User: The target is the phosphocarrier protein HPr from a Chloroflexota bacterium.

Target sequence: MASIDLTVRNPSGLHARPAARFVQAAGRFSSKITVENLDREGSPSIDAKSILLVMTIGVGKGDRIRITALGDDAEPALEALREAVESGLGEPVGT

Starting minibinder: QKFSKKEIKKLLKRLIKEARKRAKKKKDKKSKKEEYNDFKKAVDLIFYFEVKGVSPDKQAEFLDNLDNNEKAIKEGKKFLKSL

In silico complex, binder last:
């Protein structure tokens, strides 16, 4: 089991199009992948492969998230999700 | 993943609460209204995906053009009202 903490910097956070892109990236891997909002008290850790659940944890610009992966491809899964988040999930991020 | 009607009602309540929270973070009344409306359009569209069984790949295409998917958004809204 491996995890990473990231700051979400795109304007929409994990909402609509960015949420769909996050879910698509997570879906490429066989590992069980969960995400939680570290800046929301009591945030559940939810299935990162469900766009509906991803939108329920209210991740906005500037929020920190924890992505956890369990499985044979956990490390490449986390690296793919780090790259997707840091690239802005299809939205511009600050330079 | 499929959700029961009861689960959909619970998730919808959570999503509306999130939409209101995101809108409250905006400074002026116009920005608050725009944030809520944009969030709600996405919610309606996501539930349209649930009703029609839209694949994840096509979901991204629909969400690319929220303003051009009025018919799908209306169908999602109609489904949510039927709950």
């Amino acid at each position: 089991m491996a995890s990473i903490d990231l700051t979400v910097r795109n304007p929409s956070g994990l909402h609509a199009r960015p949420a769909a892109r996050f879910v698509q990236a997570a879906g490429r891997f066989s590992s069980k992948i969960t995400v939680e909002n570290l800046d929301r008290e009591g945030s559940p850790s939810i299935d990162a492969k469900s766009i509906l659940l991803v939108m329920t944890i209210g991740v906005g610009k500037g929020d920190r998230i924890r992505i956890t992966a369990l499985g044979d491809d956990a490390e490449p899964a986390l690296e793919a999700l780090r790259e997707a988040v840091e690239s802005g999930l299809g939205e511009p991020v600050g330079t | 993943q499929k959700f029961s009607k009861k689960e959909i009602k619970k998730l919808l309540k959570r999503l509306i609460k999130e939409a209101r929270k995101r809108a409250k973070k905006k400074k002026d009344k116009k920005s608050k209204k725009e944030e809520y409306n944009d969030f709600k359009k996405a919610v309606d569209l996501i539930f349209y995906f649930e009703v029609k069984g839209v694949s994840p790949d096509k979901q991204a295409e629909f969400l690319d053009n929220l303003d051009n998917n009025e018919k799908a958004i209306k169908e999602g809204k109609k489904f949510l009202k039927s709950l």

Reply: All structures and binding effects discussed here are computed predictions, not measurements.

User: How would changing the binder's lysine 21 to glutamate affect its engagement with the target?

Reply: It weakens predicted engagement, so the starting design remains the incumbent. Lys21, on helix 1, sits near the target's Arg40, another positive charge. Glutamate might seem a natural partner, but this mutant has no reliably modelled pose, leaving the decline unexplained.

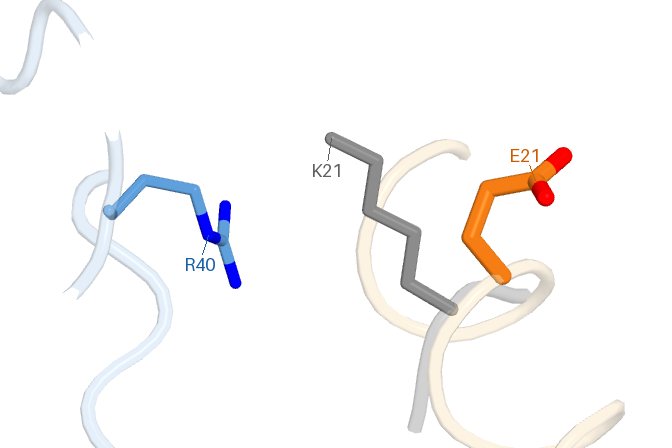
Lysine 21 to glutamate, overlaid on the earlier pose, with the old side chain gray, the new one orange and target Arg40 blue. Only one of the repeated predictions is pictured each time, with dashes for its possible hydrogen bonds; the text counts only contacts that most of the models share.

User: Classify the effect on binding of lysine 40 to methionine with alanine 42 to glutamate: increased, decreased or unchanged?

Reply: Increased, in the prediction, and this mutant becomes the incumbent. Both positions are on helix 2. Glu42 keeps alanine's contact with target Ala16 and adds a hydrogen bond to target His15, while binder position 40 makes no lasting contact either way. The new bond plausibly helps, though the changes are not separated.

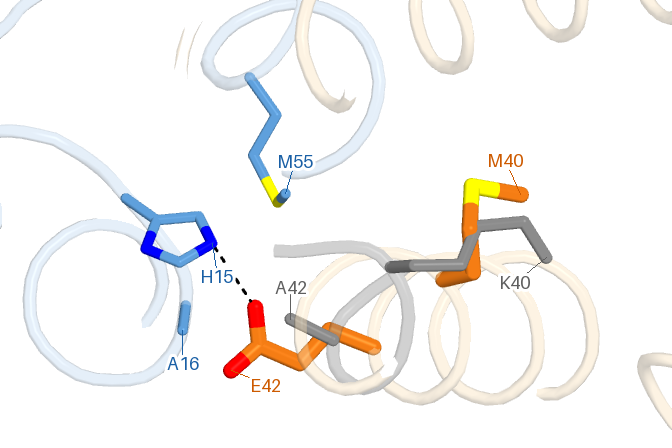
Alanine 42 to glutamate and lysine 40 to methionine, with target His15, Ala16 and Met55.

User: Does leucine 11 to arginine make the binder less effective?

Reply: Yes, it is predicted to bind less well, and the incumbent stays. Leu11, on helix 1, rests against target Leu52 and Leu53; arginine keeps only Leu53. A charged group probably suits these greasy residues poorly, though contacts also change elsewhere: binder Arg14 loses its hydrogen bond to the target's Thr56 backbone, while binder Glu50 gains one to target Ser50.

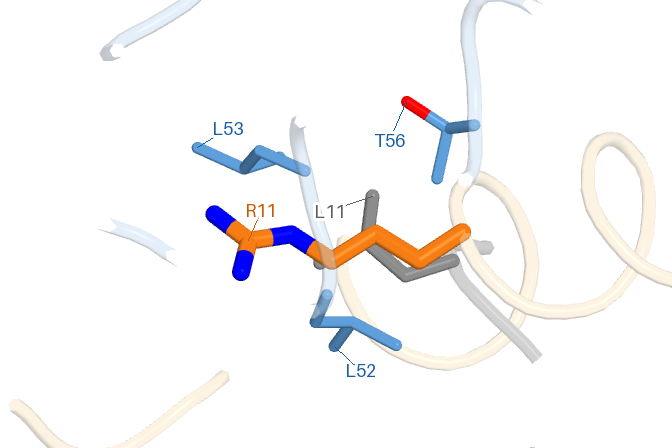
Leucine 11 to arginine, with target Leu52, Leu53 and Thr56.

User: Does phenylalanine 39 to leucine, with glutamate 42 to alanine, make the binder stick better?

Reply: No, predicted binding is worse, so neither is kept. On helix 2, Phe39 lies against target His15 and Met55, whereas the smaller leucine holds neither. Ala42 still touches target Ala16 but gives up the hydrogen bond to His15. Withdrawing from that histidine at both positions may explain the decline.

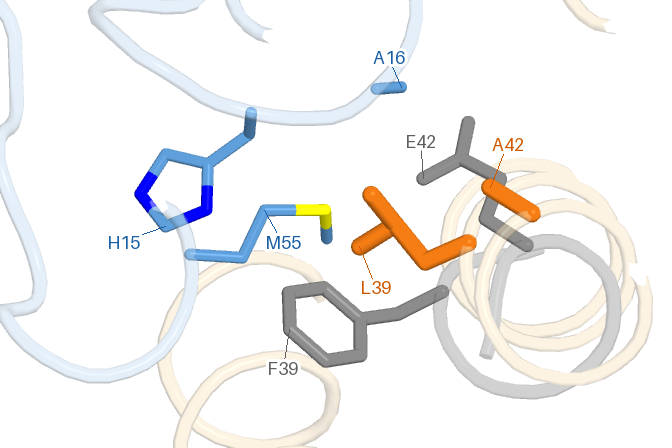
Glutamate 42 to alanine and phenylalanine 39 to leucine, with target His15, Ala16 and Met55.

User: What would you anticipate from phenylalanine 39 to glutamine?

Reply: An improvement in predicted binding, making this the incumbent. Gln39 trades the ring's packing against target His15 and Met55 for a hydrogen bond to His15. Elsewhere, binder Arg14 settles against target Thr56, and binder Glu42 leaves target Ala16. The amide seems a good partner for the histidine's polar ring.

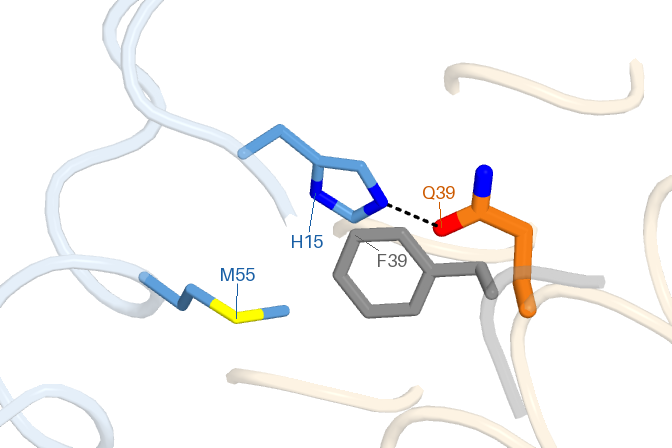
Phenylalanine 39 to glutamine, with target His15 and Met55.

User: How would glutamate 18 to aspartate, proline 56 to valine and leucine 63 to methionine alter engagement?

Reply: They greatly weaken modelled engagement, and the incumbent stands. Asp18, on helix 1, preserves the salt bridge to target Arg40. On helix 3, Val56 retains target Val23 and Gln24, and Met63 adds target Ala20 to Ala16 and Arg17. However, binder Leu15 loses target Leu52, and binder Arg22 loses its hydrogen bond to the target's Ser12 backbone. Those losses may matter, but no single change can be blamed.

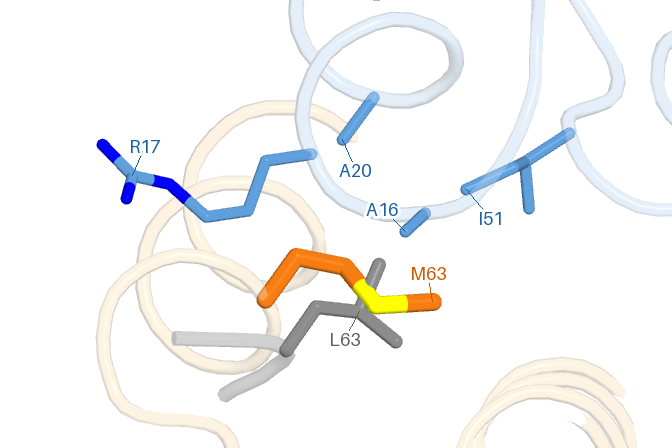
Leucine 63 to methionine, with target Ala16, Arg17, Ala20 and Ile51.

User: Is binding increased, decreased or unchanged by glutamate 18 to leucine with phenylalanine 62 to glycine?

Reply: Increased, as computed, and both carry forward. Position 18 exchanges its salt bridge with target Arg40 for packing against target Thr56 and Gly58, a surface that may welcome a nonpolar side chain. Position 62, on helix 3, has no stable target contact before or after. Nearby, binder Ala60 gains target Gln24 and binder Asp64 pairs with target Arg21, although binder Gln39 loses its hydrogen bond. Either change could be responsible.

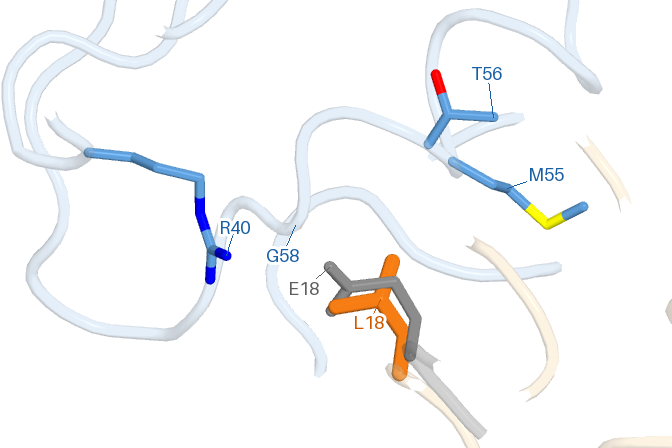
Glutamate 18 to leucine, with target Arg40, Met55, Thr56 and Gly58.

User: Do leucine 15 to asparagine and arginine 22 to glutamine render the binder less effective?

Reply: Yes, far less effective by prediction, so both are dropped. On helix 1, Leu15 covers target Met55 and Thr56, whereas asparagine hydrogen-bonds to the Met55 backbone. Gln22 loses arginine's packing and hydrogen bond with target His15. The pose shifts too, with binder Phe3 and Leu11 leaving target Leu52. The new polar bond apparently cannot replace what the larger side chains supply.

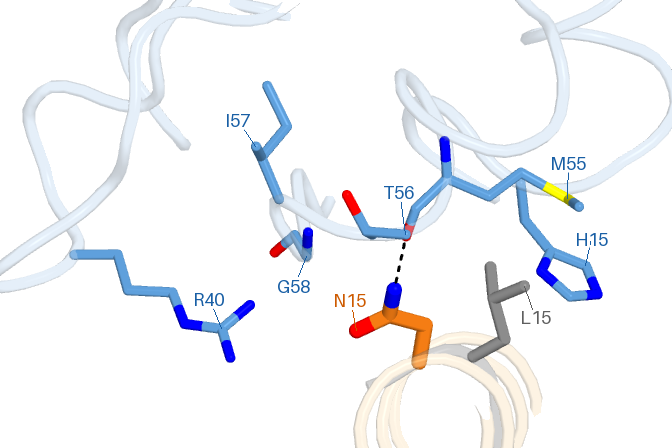
Leucine 15 to asparagine, with the old binder overlaid on the new pose near target His15, Met55 and Thr56.

User: Does the binder stick better with lysine 21 to glutamate, lysine 27 to proline and isoleucine 46 to leucine?

Reply: Yes, predicted binding improves, and this mutant takes over as incumbent. Lys21 has no steady partner at this stage, but Glu21 forms a salt bridge with target Arg40. On helix 2, Leu46 keeps target Leu52 and Met55 and also reaches Ile51, perhaps fitting that hydrophobic patch better. Loop position 27 stays out of contact. Since Glu21 alone fares worse in the starting design, any benefit from it probably depends on its surroundings.

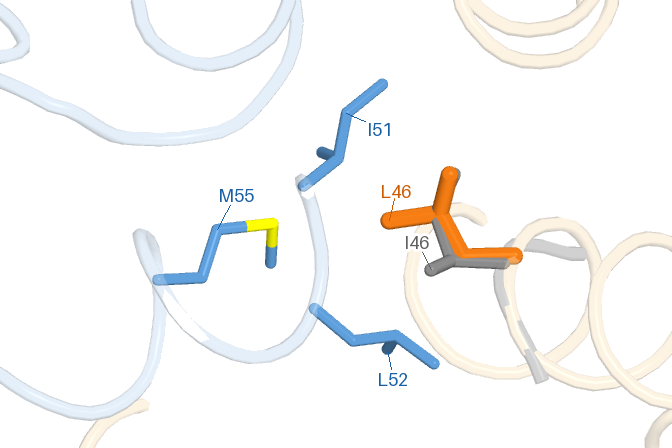
Isoleucine 46 to leucine, with target Ile51, Leu52 and Met55.

User: What would you expect from glutamine 39 to methionine, phenylalanine 47 to methionine and alanine 60 to isoleucine?

Reply: A large decline in predicted binding, leaving the incumbent in place. On helix 2, Met39 still meets target His15, and Met47 still meets target Leu52. On helix 3, the bulkier Ile60 keeps target Gln24 and adds Ala20. With the old partners all retained, the contacts do not explain the drop.

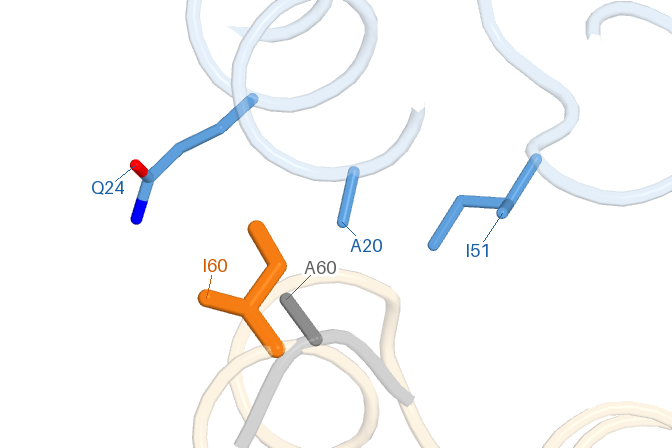
Alanine 60 to isoleucine, with target Ala20, Gln24 and Ile51.

User: How would arginine 14 to histidine with aspartate 57 to tyrosine affect engagement?

Reply: They sharply weaken computed engagement, and neither is kept. In the incumbent, Arg14 on helix 1 lies against target Thr56 and hydrogen-bonds to its backbone, while Asp57 on helix 3 hydrogen-bonds to target Gln24. Disturbing these bonds could be costly, but the mutant's placement is too uncertain to say what the replacements do.

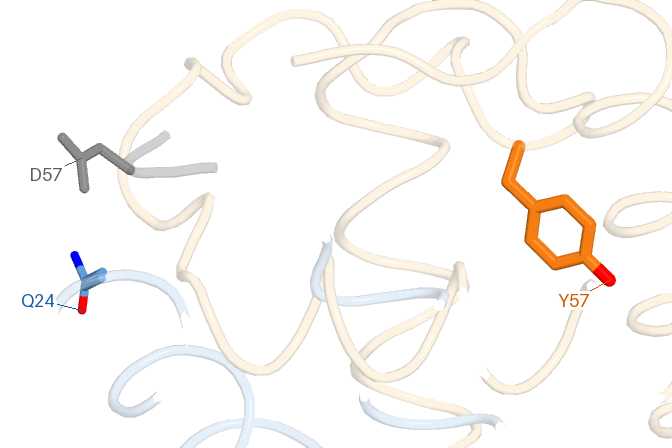
Aspartate 57 to tyrosine, overlaid on the earlier pose beside target Gln24.

User: How would you classify binding after arginine 14 to tryptophan and glutamate 21 to tyrosine?

Reply: Greatly decreased, in the prediction, so the incumbent holds. Trp14 preserves the packing and backbone hydrogen bond at target Thr56 and removes a positive charge near target Arg40. The uncharged Tyr21, however, loses the salt bridge to that arginine, and binder Gln39 slips off target His15. These losses may contribute, as may tryptophan's bulk.

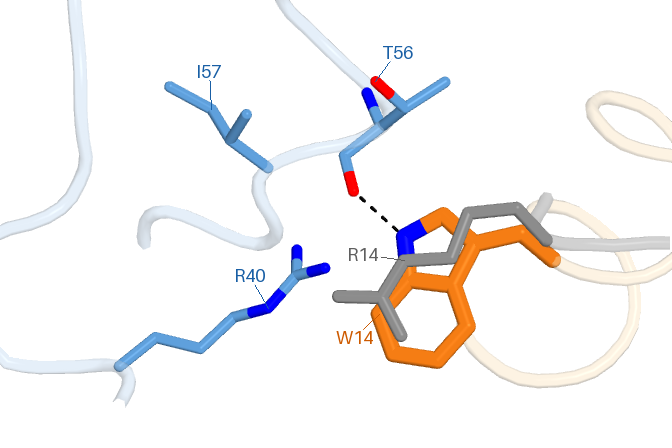
Arginine 14 to tryptophan, with target Arg40, Thr56 and Ile57.

User: Is the binder less effective with leucine 46 to arginine and proline 56 to lysine?

Reply: Yes, its expected binding is far poorer, and both are discarded. Leu46 normally nestles against target Ile51, Leu52 and Met55, and Pro56 against target Val23. Long, charged side chains probably suit these nonpolar surfaces badly, although the mutant has no dependable pose to confirm that.

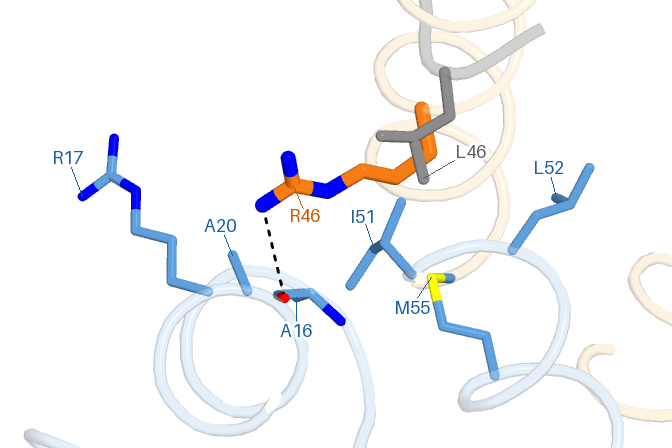
Leucine 46 to arginine, with target residues including Ile51, Leu52 and Met55.

User: Do glutamine 1 to serine and valine 43 to isoleucine help the binder stick?

Reply: Yes, modelled binding improves, and both join the incumbent. Gln1, in the opening loop, only grazes target Asp47 and Ser50. Serine makes no lasting contact, but its neighbour Lys2 gains a salt bridge to target Asp47. On helix 2, position 43 just brushes target Met55 with either side chain. The benefit may therefore be indirect, and neither change can take sole credit.

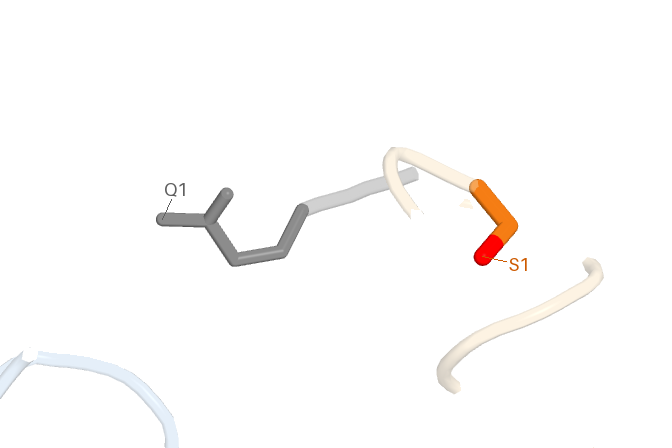
Glutamine 1 to serine, with the old binder overlaid on the new pose and no target residue close enough to draw.

User: What outcome would you anticipate for glutamate 35 to serine with lysine 58 to glutamate?

Reply: Essentially no change in predicted binding, so the incumbent stays. Position 35 on helix 2 and position 58 on helix 3 lack stable target contacts in either version, which probably explains why altering their charges matters little.

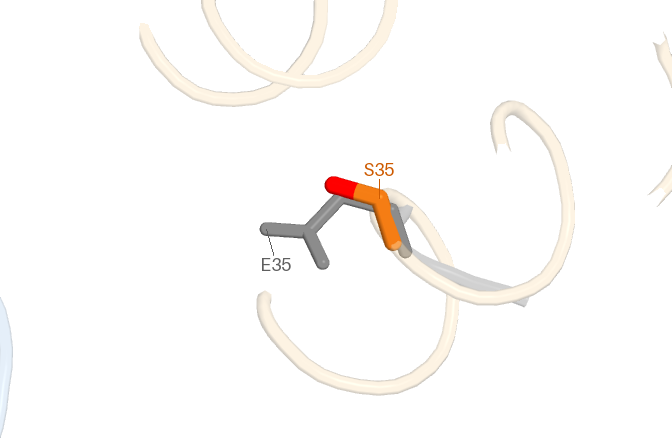
Glutamate 35 to serine, with no target residue near enough to show.

User: How would lysine 17 to alanine and lysine 78 to glutamate change engagement?

Reply: They leave computed engagement about the same and are not adopted. Neither Lys17 on helix 1 nor Lys78 on helix 4 holds on to the target, and their replacements find no partner either.

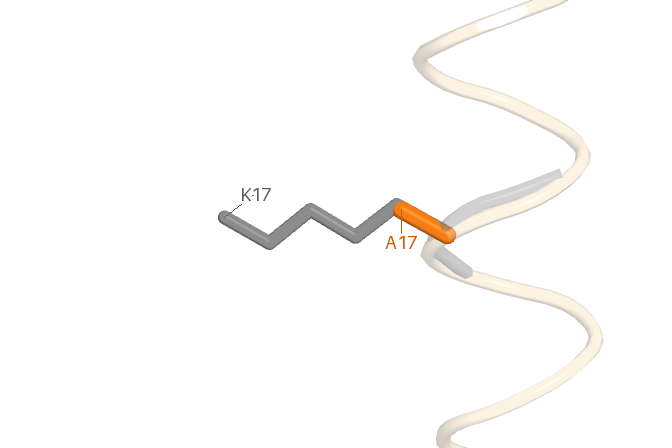
Lysine 17 to alanine, with no target residue within drawing range.

User: Classify the effect of lysine 41 to arginine with lysine 52 to asparagine.

Reply: Predicted binding is roughly unchanged, and the incumbent remains. Neither helix 2 position steadily touches the target before or after. Elsewhere, binder Pro56 loses target Val23 and binder Asp57 loses its hydrogen bond to target Gln24, suggesting some tolerance at those contacts.

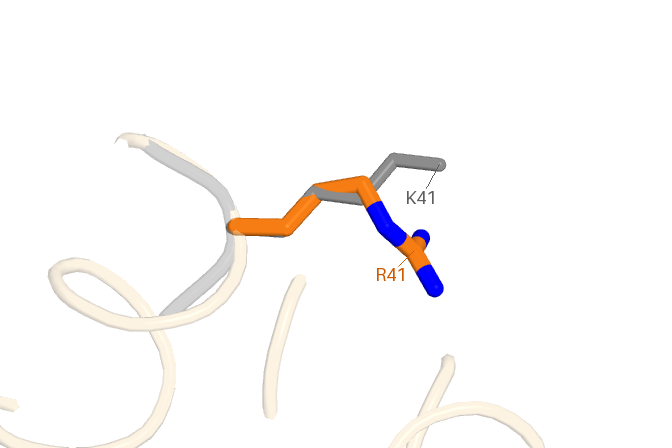
Lysine 41 to arginine, with no target residue close enough to appear.

User: Do arginine 14 to serine and leucine 15 to tyrosine make the binder less effective?

Reply: Yes, much less effective as modelled, so neither carries forward. Tyr15 retains target Met55 and Thr56 and adds packing and a backbone hydrogen bond at target Leu52. But the short Ser14 loses arginine's hold on target Thr56, binder Leu46 leaves target Leu52, and binder Lys2 loses its salt bridge. Tyrosine may gain its contacts at Leu46's expense, though serine could equally account for the decline.

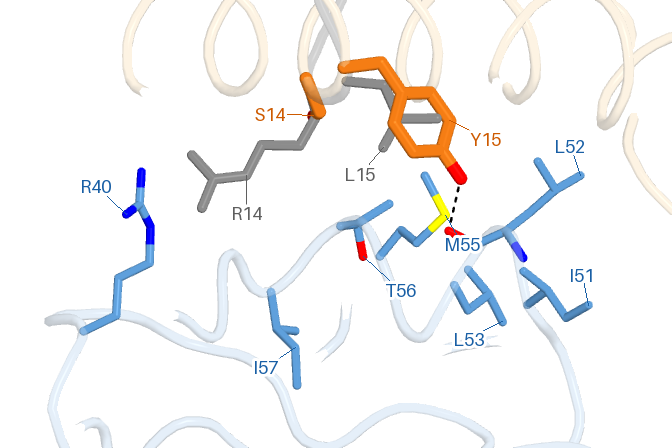
Leucine 15 to tyrosine and arginine 14 to serine, with target residues including Arg40, Leu52, Met55 and Thr56.

User: Does the binder stick better with phenylalanine 3 to tyrosine and leucine 18 to tryptophan?

Reply: No, predicted binding worsens, and the incumbent is retained. Tyr3, in the opening loop, touches target Leu53 as phenylalanine does. Trp18 keeps target Thr56 and Gly58, adds Arg40 and Ile57, and hydrogen-bonds to the Thr56 backbone. Meanwhile, binder Lys2 loses target Asp47 and binder Ala60 loses target Gln24. Accommodating the large ring may cost contacts elsewhere, but its effect is not isolated.

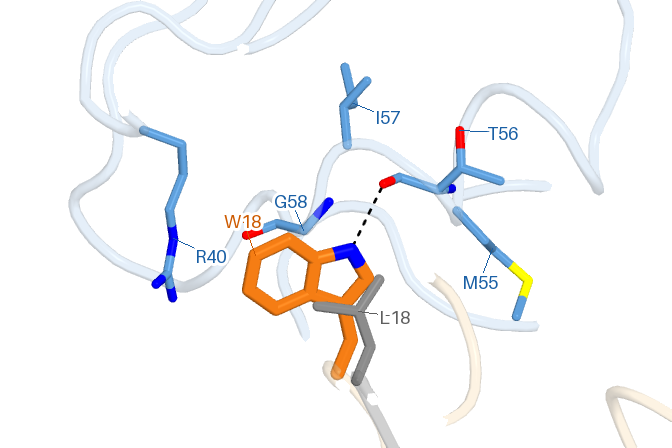
Leucine 18 to tryptophan, with target Arg40, Met55, Thr56, Ile57 and Gly58.

User: Which design is best overall?

Reply: The incumbent formed by adding Ser1 and Ile43, which also carries Leu18, Glu21, Pro27, Gln39, Met40, Glu42, Leu46 and Gly62. Its predicted binding is far better than the starting design's, and its interface is confidently modelled.

Final sequence: SKFSKKEIKKLLKRLIKLARERAKKKPDKKSKKEEYNDQMKEIDLLFYFEVKGVSPDKQAEGLDNLDNNEKAIKEGKKFLKSL

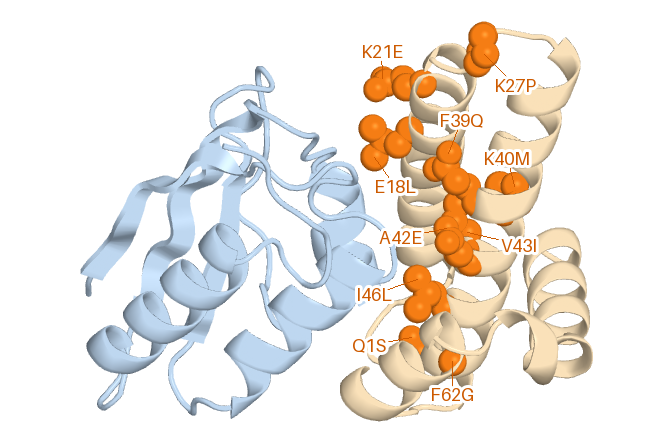
The whole final complex, with the target pale blue, the binder pale orange and side chains that differ from the start as orange spheres.

User: What does this target want from a binder?

Reply: The predictions favor nonpolar side chains over the target's stretch from Ile51 to Gly58, supplied by leucines at binder positions 15, 18 and 46 and phenylalanines at 3 and 47. Binder Arg14 adds a hydrogen bond to the backbone there. Around target His15, they favor long polar side chains: binder Arg22, Gln39 and Glu42. Glutamine 39 is the only gain isolated as a single change.

Complementary charges accompany this packing, with binder Lys2, Glu21 and Asp64 meeting target Asp47, Arg40 and Arg21, respectively. On helix 3, the compact Pro56 and Ala60, along with Asp57 and Leu63, cover target Ala16, Val23 and Gln24.

The predictions disfavor arginine at binder positions 11 and 46, facing the hydrophobic patch, and changes that abandon target His15. Mutants with large aromatics at binder positions 14, 15 or 18 also fare worse, even where contacts are added. Most of these warnings come from combined changes, but together they favor moderately sized, chemically matched side chains over extra bulk.